A binder for this site on the ACB domain-containing protein from Pseudomonas sp. W3I7 had to handle two kinds of chemistry at once. The helices mixed greasy isoleucines with polar asparagine and glutamine, while the neighbouring tail was crowded with acidic residues. Covering nonpolar surface is generally favourable, but stripping water from polar groups is costly unless they find new partners.

Target sequence: MTNSDEFINASKIIKKLCTEPNKDELGKLYGLFKQATIGDINTVKPNMLNYTAREKWNAWNMYNGIDKNEAEIQYINHVNELIQNYGINDSDADTDDN

Starting nanobody: QVQLVESGGGSVQPGESLRLSCQASGRIKRLTSVAWYRQAPGKQRELVARIVRYGLAQYGDSAWGRFTISRDNTRNTVYLQMTSLNVEDTAVYYCNGFYRPPGRGGPADDYWGRGTQVTVSS

Predicted structure:
Amino acid sequence: MTNSDEFINASKIIKKLCTEPNKDELGKLYGLFKQATIGDINTVKPNMLNYTAREKWNAWNMYNGIDKNEAEIQYINHVNELIQNYGINDSDADTDDN
Amino acid sequence: QVQLVESGGGSVQPGESLRLSCQASGRIKRLTSVAWYRQAPGKQRELVARIVRYGLAQYGDSAWGRFTISRDNTRNTVYLQMTSLNVEDTAVYYCNGFYRPPGRGGPADDYWGRGTQVTVSS
């Protein structure tokens, strides 16, 4: 179950965002990542008192039924959009004159 | 101020390929992204492909599977390789450069080329 180089690259690039994504954006990142790497949700819905676990479960469950290639594409597009919205913190681009 | 110049447009038959080039006056690696948009007569401009820093590419629905965007920082150029062209691909193709200052920066900078015509006709 290998993921594409483009998906793996996107998962590394997202860590360079200058601004922390909001809760909904993070949920979409998490859900699509789980769908792309594992596939359909395969765990029992957590107890409602476990708020964080339940939110993560819901985020993953949102993409139930989407195949892995489609989940990768959506993940990559979402990362691309976040970069457009927030910018990326990359000192290498600022210093290279050649 | 970045200037963008498109080239490589022309007339081709359905099924053929074209490679568009976008050359920048400034360093394209300093841009957040470089993209190709297209506009056919009577239609809104639509995203064809975008490449952000580190080479991550995004494609519009019309381009998926047929077009490839790539970037050559040494030539300061972004390419759009188009294959399996059909008549619906007839449009003016525009190069767009985009810079979003990191974090809480000011407004984004947006640069457009003049466009290059692609015509697909049987």

All structures and binding effects here came from building and evaluating computer models, and none was measured. Residues are numbered sequentially along each chain, not by an antibody scheme. Each variant was made from the current lead, initially the starting nanobody, and compared with it. Edits always refer to the binder.

The first variant combined Arg53Tyr in CDR2 with Arg100Lys in CDR3. Arg53 had lain against target Ile88 and Ala93 and formed a salt bridge with Asp90, while Arg100 had hydrogen-bonded to the target backbone at Gln84 and Asn85. The result was a large predicted loss. No reliable binding pose emerged, so neither edit could be singled out.

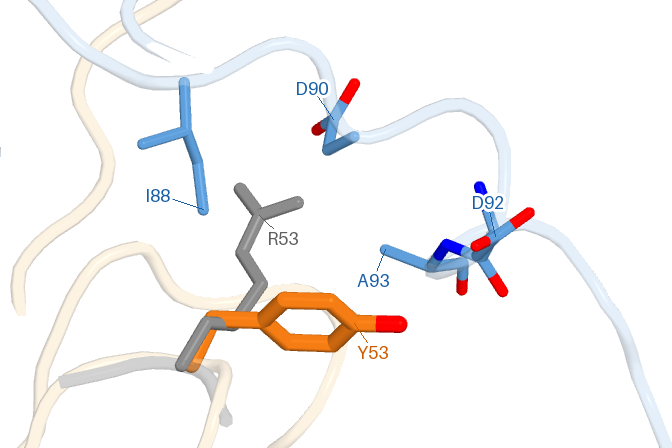
Arg53Tyr is shown near target Ile88, Asp90 and Ala93, with the old side chain gray, the new one orange and target residues blue. In every panel, a dashed line is a polar contact in that particular model; the text goes by what most predictions agree on, which may be fewer bonds.

Gln58Leu changed a CDR2 residue that rested on target Asn77 and Asn80. It brought a large predicted gain and became the current lead. Leu58 kept both contacts and added target Glu81, while binder Arg50 gained hydrogen bonds to target Asn80 and binder Pro102 met target Asp90. Leucine probably fitted against the carbon portions of these polar helix residues without needing hydrogen-bond partners of its own.

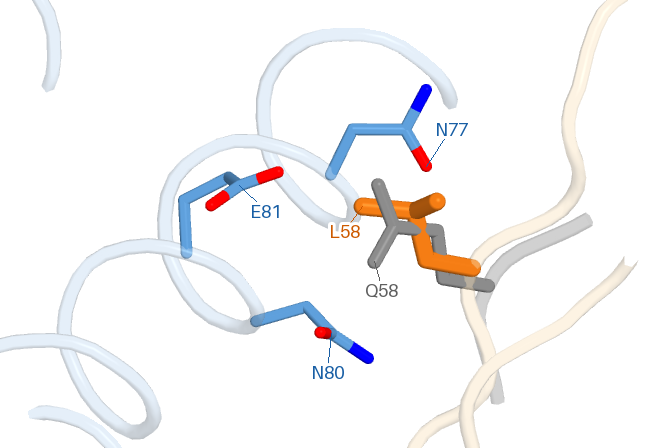
Gln58Leu is shown beside target Asn77, Asn80 and Glu81.

Val52Thr and Arg53Thr altered adjacent CDR2 residues, the valine touching target Asn80 and Ile83, the arginine reaching Ile88, Asp90 and Ala93. Together they were predicted to be very harmful. Thr52 retained the valine's partners, but Thr53 had no lasting contact, suggesting that threonine was too short there. Added polarity at position 52 may also have contributed.

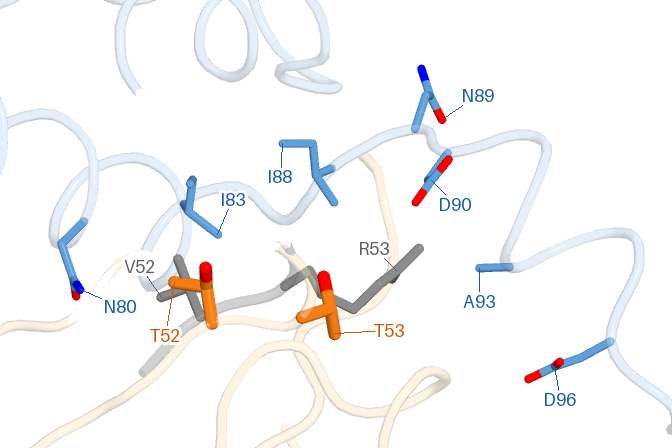
Val52Thr and Arg53Thr appear with target Asn80, Ile83, Ile88 and Asp90.

In CDR3, Tyr99Phe accompanied Arg100Pro. Tyr99 had only grazed target Asp90, whereas Arg100 had engaged the target from Gln84 to Gly87. A large predicted loss followed. The nanobody bound differently in the model, with Phe99 making no steady contact and Pro100 just brushing target Ile88 and Asn89. Proline cannot donate arginine's hydrogen bonds and restricts the backbone, either of which could have mattered.

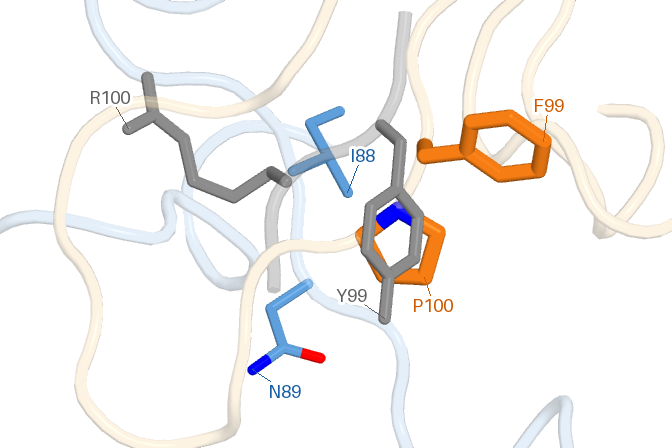
Tyr99Phe and Arg100Pro are shown near target Ile88 and Asn89, with the old binder laid onto the new pose.

Arg50His and Leu56Met came together in CDR2. Arg50 had hydrogen-bonded to target Asn80 and Gln84, and Leu56 had nestled among target Ala10, Ile13, Ile76 and Val79. The pair was predicted to be strongly harmful. The complex could not be modelled with confidence, perhaps because histidine lacked arginine's reach or methionine fitted the nonpolar patch less well.

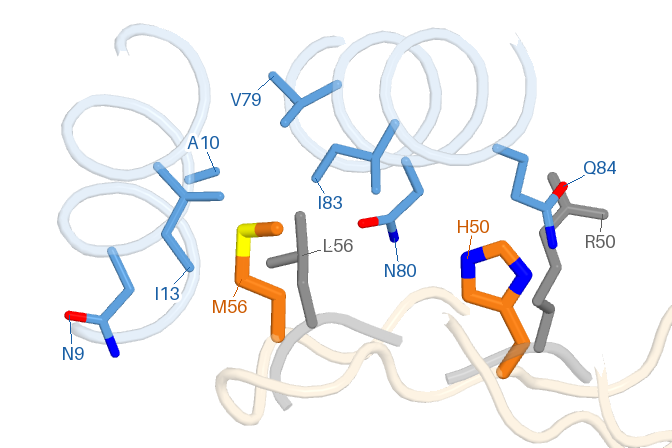
Arg50His and Leu56Met appear with target Ala10, Ile13, Val79, Asn80 and Gln84.

Gly103Ile added bulk to CDR3 where glycine had skimmed target Cys18, Thr19 and Tyr86. It was predicted to be harmless but no improvement, and was not carried forward. Ile103 found no steady partner, and binder Pro102 lost contacts while binder Leu56 picked up target Glu6. Position 103 seemed peripheral to the interface.

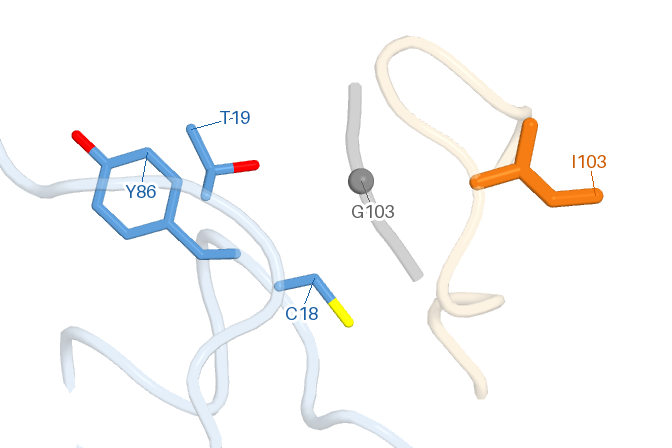
Gly103Ile is shown near target Cys18, Thr19 and Tyr86.

Arg53Tyr returned, now with Tyr54Phe. Arg53 had contacted target Ile88, Asp90 and Ala93, while Tyr54 had lain against target Ile13, Lys16 and Ile88 and hydrogen-bonded to Asp92. This variant gave a predicted gain and became the current lead, carrying Gln58Leu with it.

Tyr53 gave up the salt bridge but covered target Ile83 as well as Ile88 and Ala93. Phe54 kept a backbone hydrogen bond to target Asn9, added one to Asp96, and sat against Ile13, Lys16, Thr95 and Asp96. Binder Lys29 also gained a hydrogen bond to the backbone of target Asp96. The rings plausibly covered the isoleucines while letting the tail settle alongside, although neither edit was tested alone.

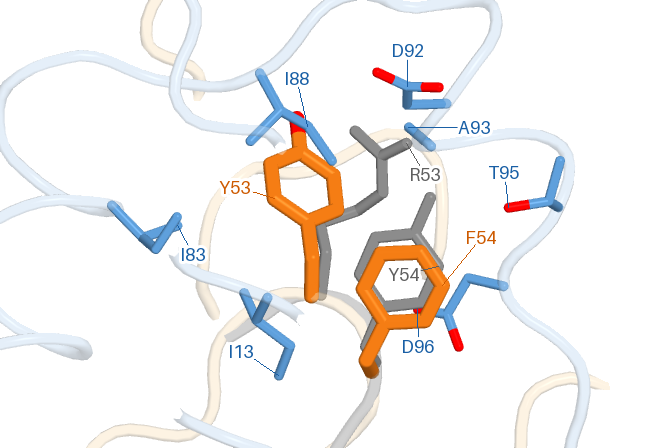
Arg53Tyr and Tyr54Phe appear with target Ile13, Ile83, Ile88, Ala93 and Asp96.

Phe98Pro and Arg104His replaced CDR3 residues that had, respectively, leaned on target Gln84 and lightly touched target Thr19. The predicted loss was large, and no dependable pose remained. Removing the ring seemed the likelier cause, given how little Arg104 had touched, but the edits were not separated.

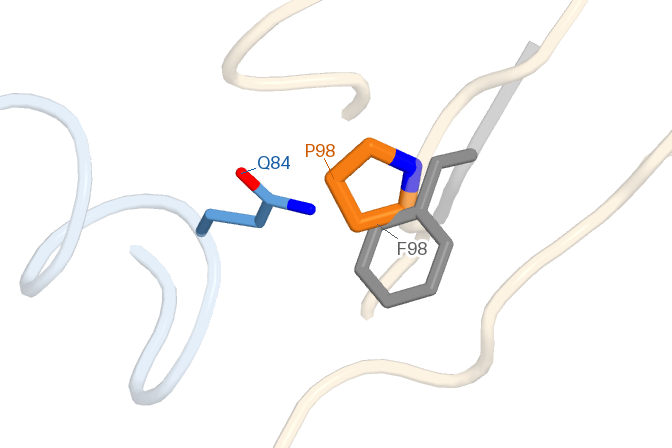
Phe98Pro is shown beside target Gln84.

Tyr53Ser exchanged the ring lying over target Ile83, Ile88 and Ala93 for a small polar group. It was predicted to be very harmful. Ser53 scarcely reached target Ile13 and Ile88, the pose shifted, and binder Lys29 lost its hydrogen bonds to the tail. A hydroxyl apparently could not stand in for tyrosine's length and nonpolar surface.

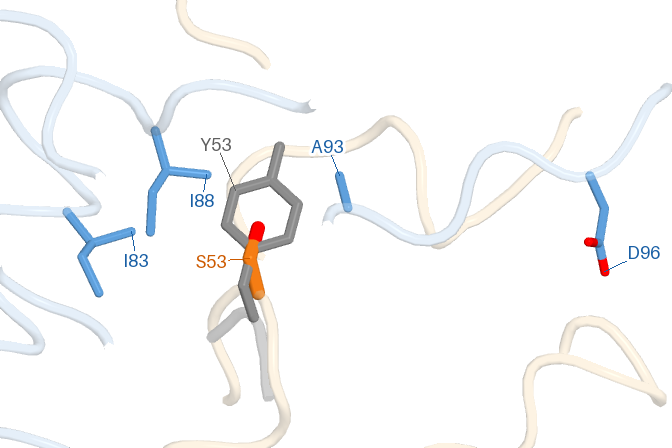
Tyr53Ser appears with target Ile83, Ile88, Ala93 and Asp96.

Phe54His changed the ring touching target Ile13, Lys16, Thr95 and Asp96. This produced a large predicted loss. His54 held only target Ile13 and the backbone bond to Asn9, and binder Lys29 lost tail contacts. Though aromatic, histidine was probably too small or too polar here.

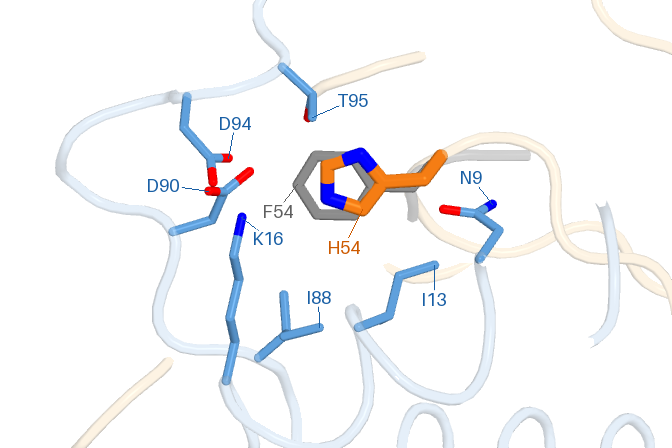
Phe54His is shown among target Asn9, Ile13, Lys16 and Thr95.

Phe54Met replaced the same ring, alongside Arg100Lys at a residue spanning target Asn85 to Gly87. The combination was predicted to do considerable harm. Met54 touched only target Ile13, and Lys100 lost target Gly87 and the hydrogen bond to the Asn85 backbone. Preserving greasiness and charge seemed insufficient without the original shapes, though each edit's share was unknown.

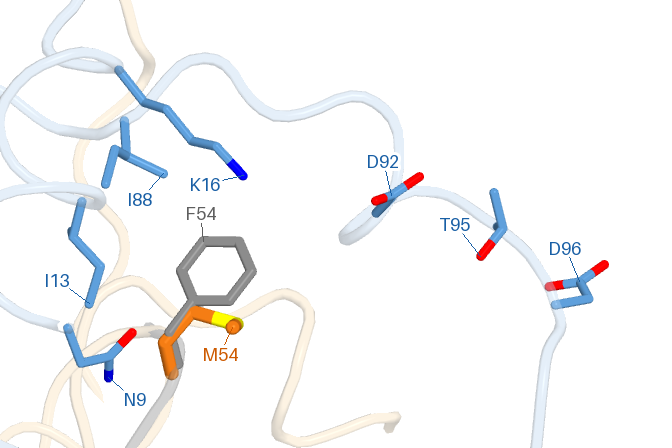
Phe54Met appears with target Ile13, Lys16, Thr95 and Asp96.

Ser33Thr in CDR1 was paired with Tyr53Ser. Ser33 had hydrogen-bonded to target Gln84, and Tyr53 had covered target Ile83, Ile88 and Ala93. There was a large predicted loss, with no trustworthy pose. Since Tyr53Ser had been damaging alone, this revealed little about threonine at position 33.

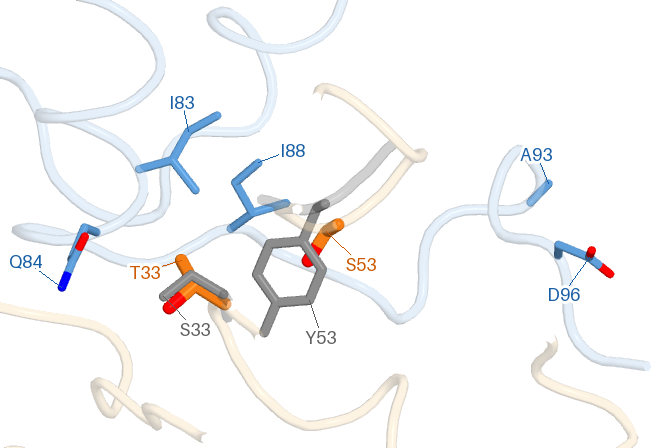
Ser33Thr and Tyr53Ser are shown with target Ile83, Gln84, Ile88 and Ala93.

Phe54Val put a branched side chain where the ring had bridged target Ile13 and Lys16 to the tail. It was predicted to be highly harmful. Val54 reached only target Ile13, and binder Tyr53 lost target Ile83. Valine is nonpolar too, so size and shape probably mattered as much as greasiness.

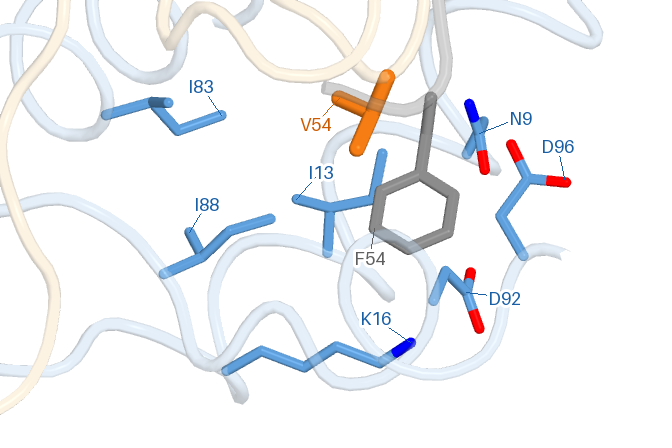
Phe54Val appears near target Ile13, Lys16, Ile83 and Asp96.

Phe98Ala trimmed the ring resting on target Gln84 to a methyl group. A large predicted loss resulted, and the nanobody could not be placed reliably. That modest contact hardly explained so much, so the ring may also have supported CDR3.

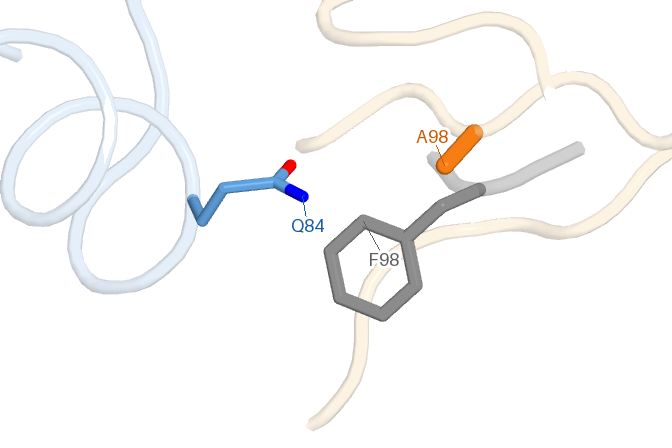
Phe98Ala is shown next to target Gln84.

Phe98Met offered target Gln84 a long, flexible side chain in place of the same ring. Again the predicted loss was large and the pose uncertain. The position seemed to need phenylalanine's flat, rigid bulk.

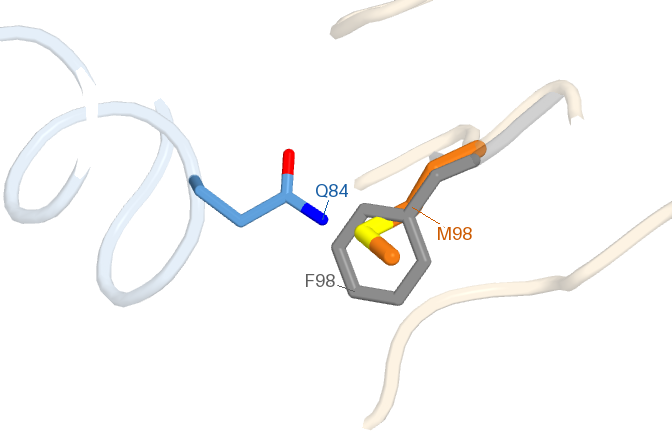
Phe98Met is shown by target Gln84, with the variant laid onto the earlier design's pose.

Arg30Lys changed a CDR1 residue with no steady partner, while Val52Asp changed one touching target Asn80 and Ile83. They were predicted to be very harmful together, leaving no convincing pose. Burying a charge against target Ile83 was a plausible cause, though not an isolated one.

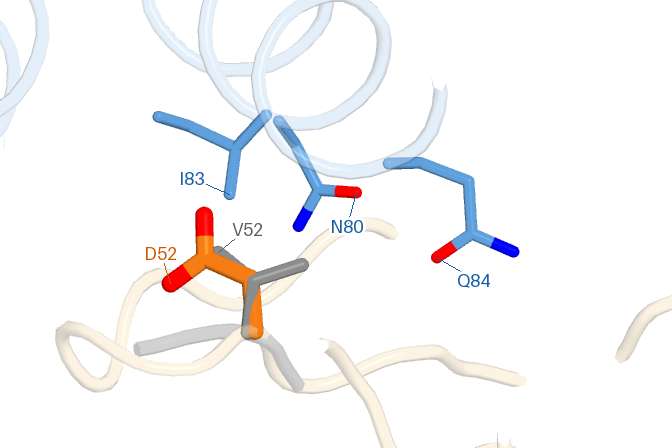
Val52Asp appears with target Asn80, Ile83 and Gln84, with the variant laid onto the earlier design's pose.

Arg50Lys and Arg100Thr replaced arginines that had hydrogen-bonded to target Asn80 and the target Asn85 backbone, respectively. The outcome was a large predicted loss without a well-defined complex. Neither replacement has arginine's broad hydrogen-bonding head, which may have mattered at either site.

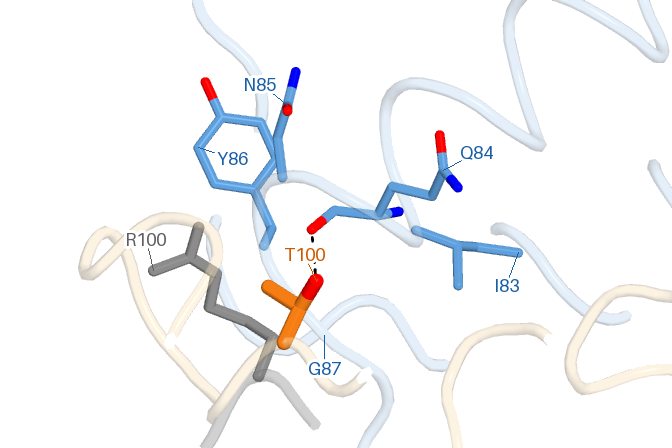
Arg100Thr is shown beside target Gln84, Asn85, Tyr86 and Gly87.

Ser33Asn and Gly55His enlarged the serine bonded to target Gln84 and a CDR2 glycine with no stable contact. This pairing was predicted to be strongly harmful. No reliable pose was available to explain why, although crowding at either position was possible.

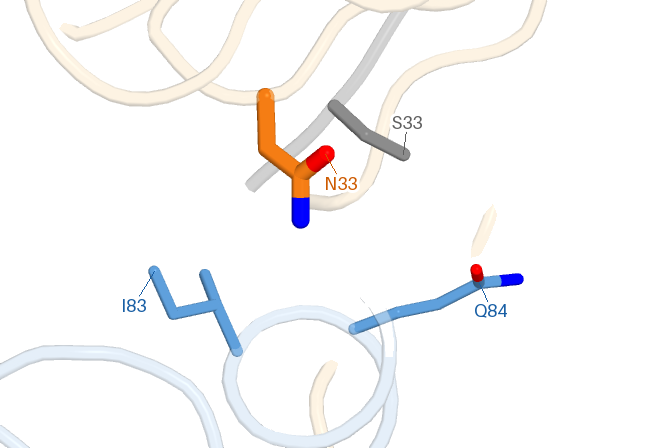
Ser33Asn appears near target Ile83 and Gln84.

The best design overall carried Gln58Leu, Arg53Tyr and Tyr54Phe. It showed a large predicted gain over the start and a confidently modelled interface.

Final sequence: QVQLVESGGGSVQPGESLRLSCQASGRIKRLTSVAWYRQAPGKQRELVARIVYFGLALYGDSAWGRFTISRDNTRNTVYLQMTSLNVEDTAVYYCNGFYRPPGRGGPADDYWGRGTQVTVSS

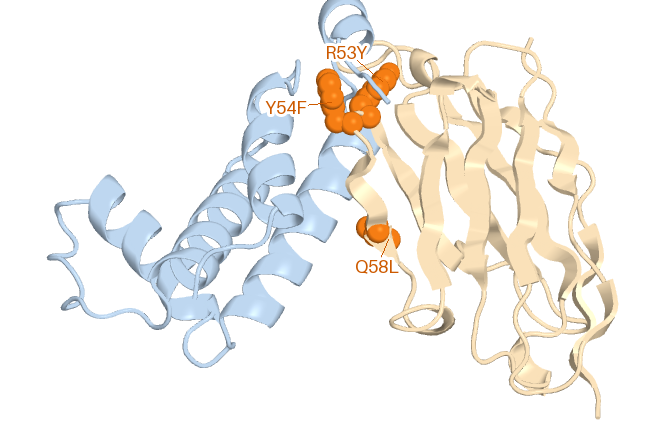
The final complex is shown with the target pale blue, the binder pale orange and the side chains that differ from the start as orange spheres.

The predictions favoured a binder with a largely nonpolar CDR2 face. Tyr53 covered target Ile83 and Ile88, Phe54 linked target Ile13 to the acidic tail, and Val52 and Leu56 lay against the helices. Leucine was preferred to glutamine at position 58, even among polar neighbours, and was the only gain traced to a single edit.

Around that core, the favoured design kept hydrogen-bonding side chains: Lys29 for the target's tail backbone, Ser33 for target Gln84, Arg50 for target Asn80 and Arg100 for the backbone of target Asn85. Support for these was less direct, since Lys29 was never edited and the others changed only in pairs. The predictions argued most clearly against shrinking binder position 53 or replacing the phenylalanines at 54 and 98 with smaller or more flexible residues, and more tentatively against polarity at 52 or proline at 98 and 100.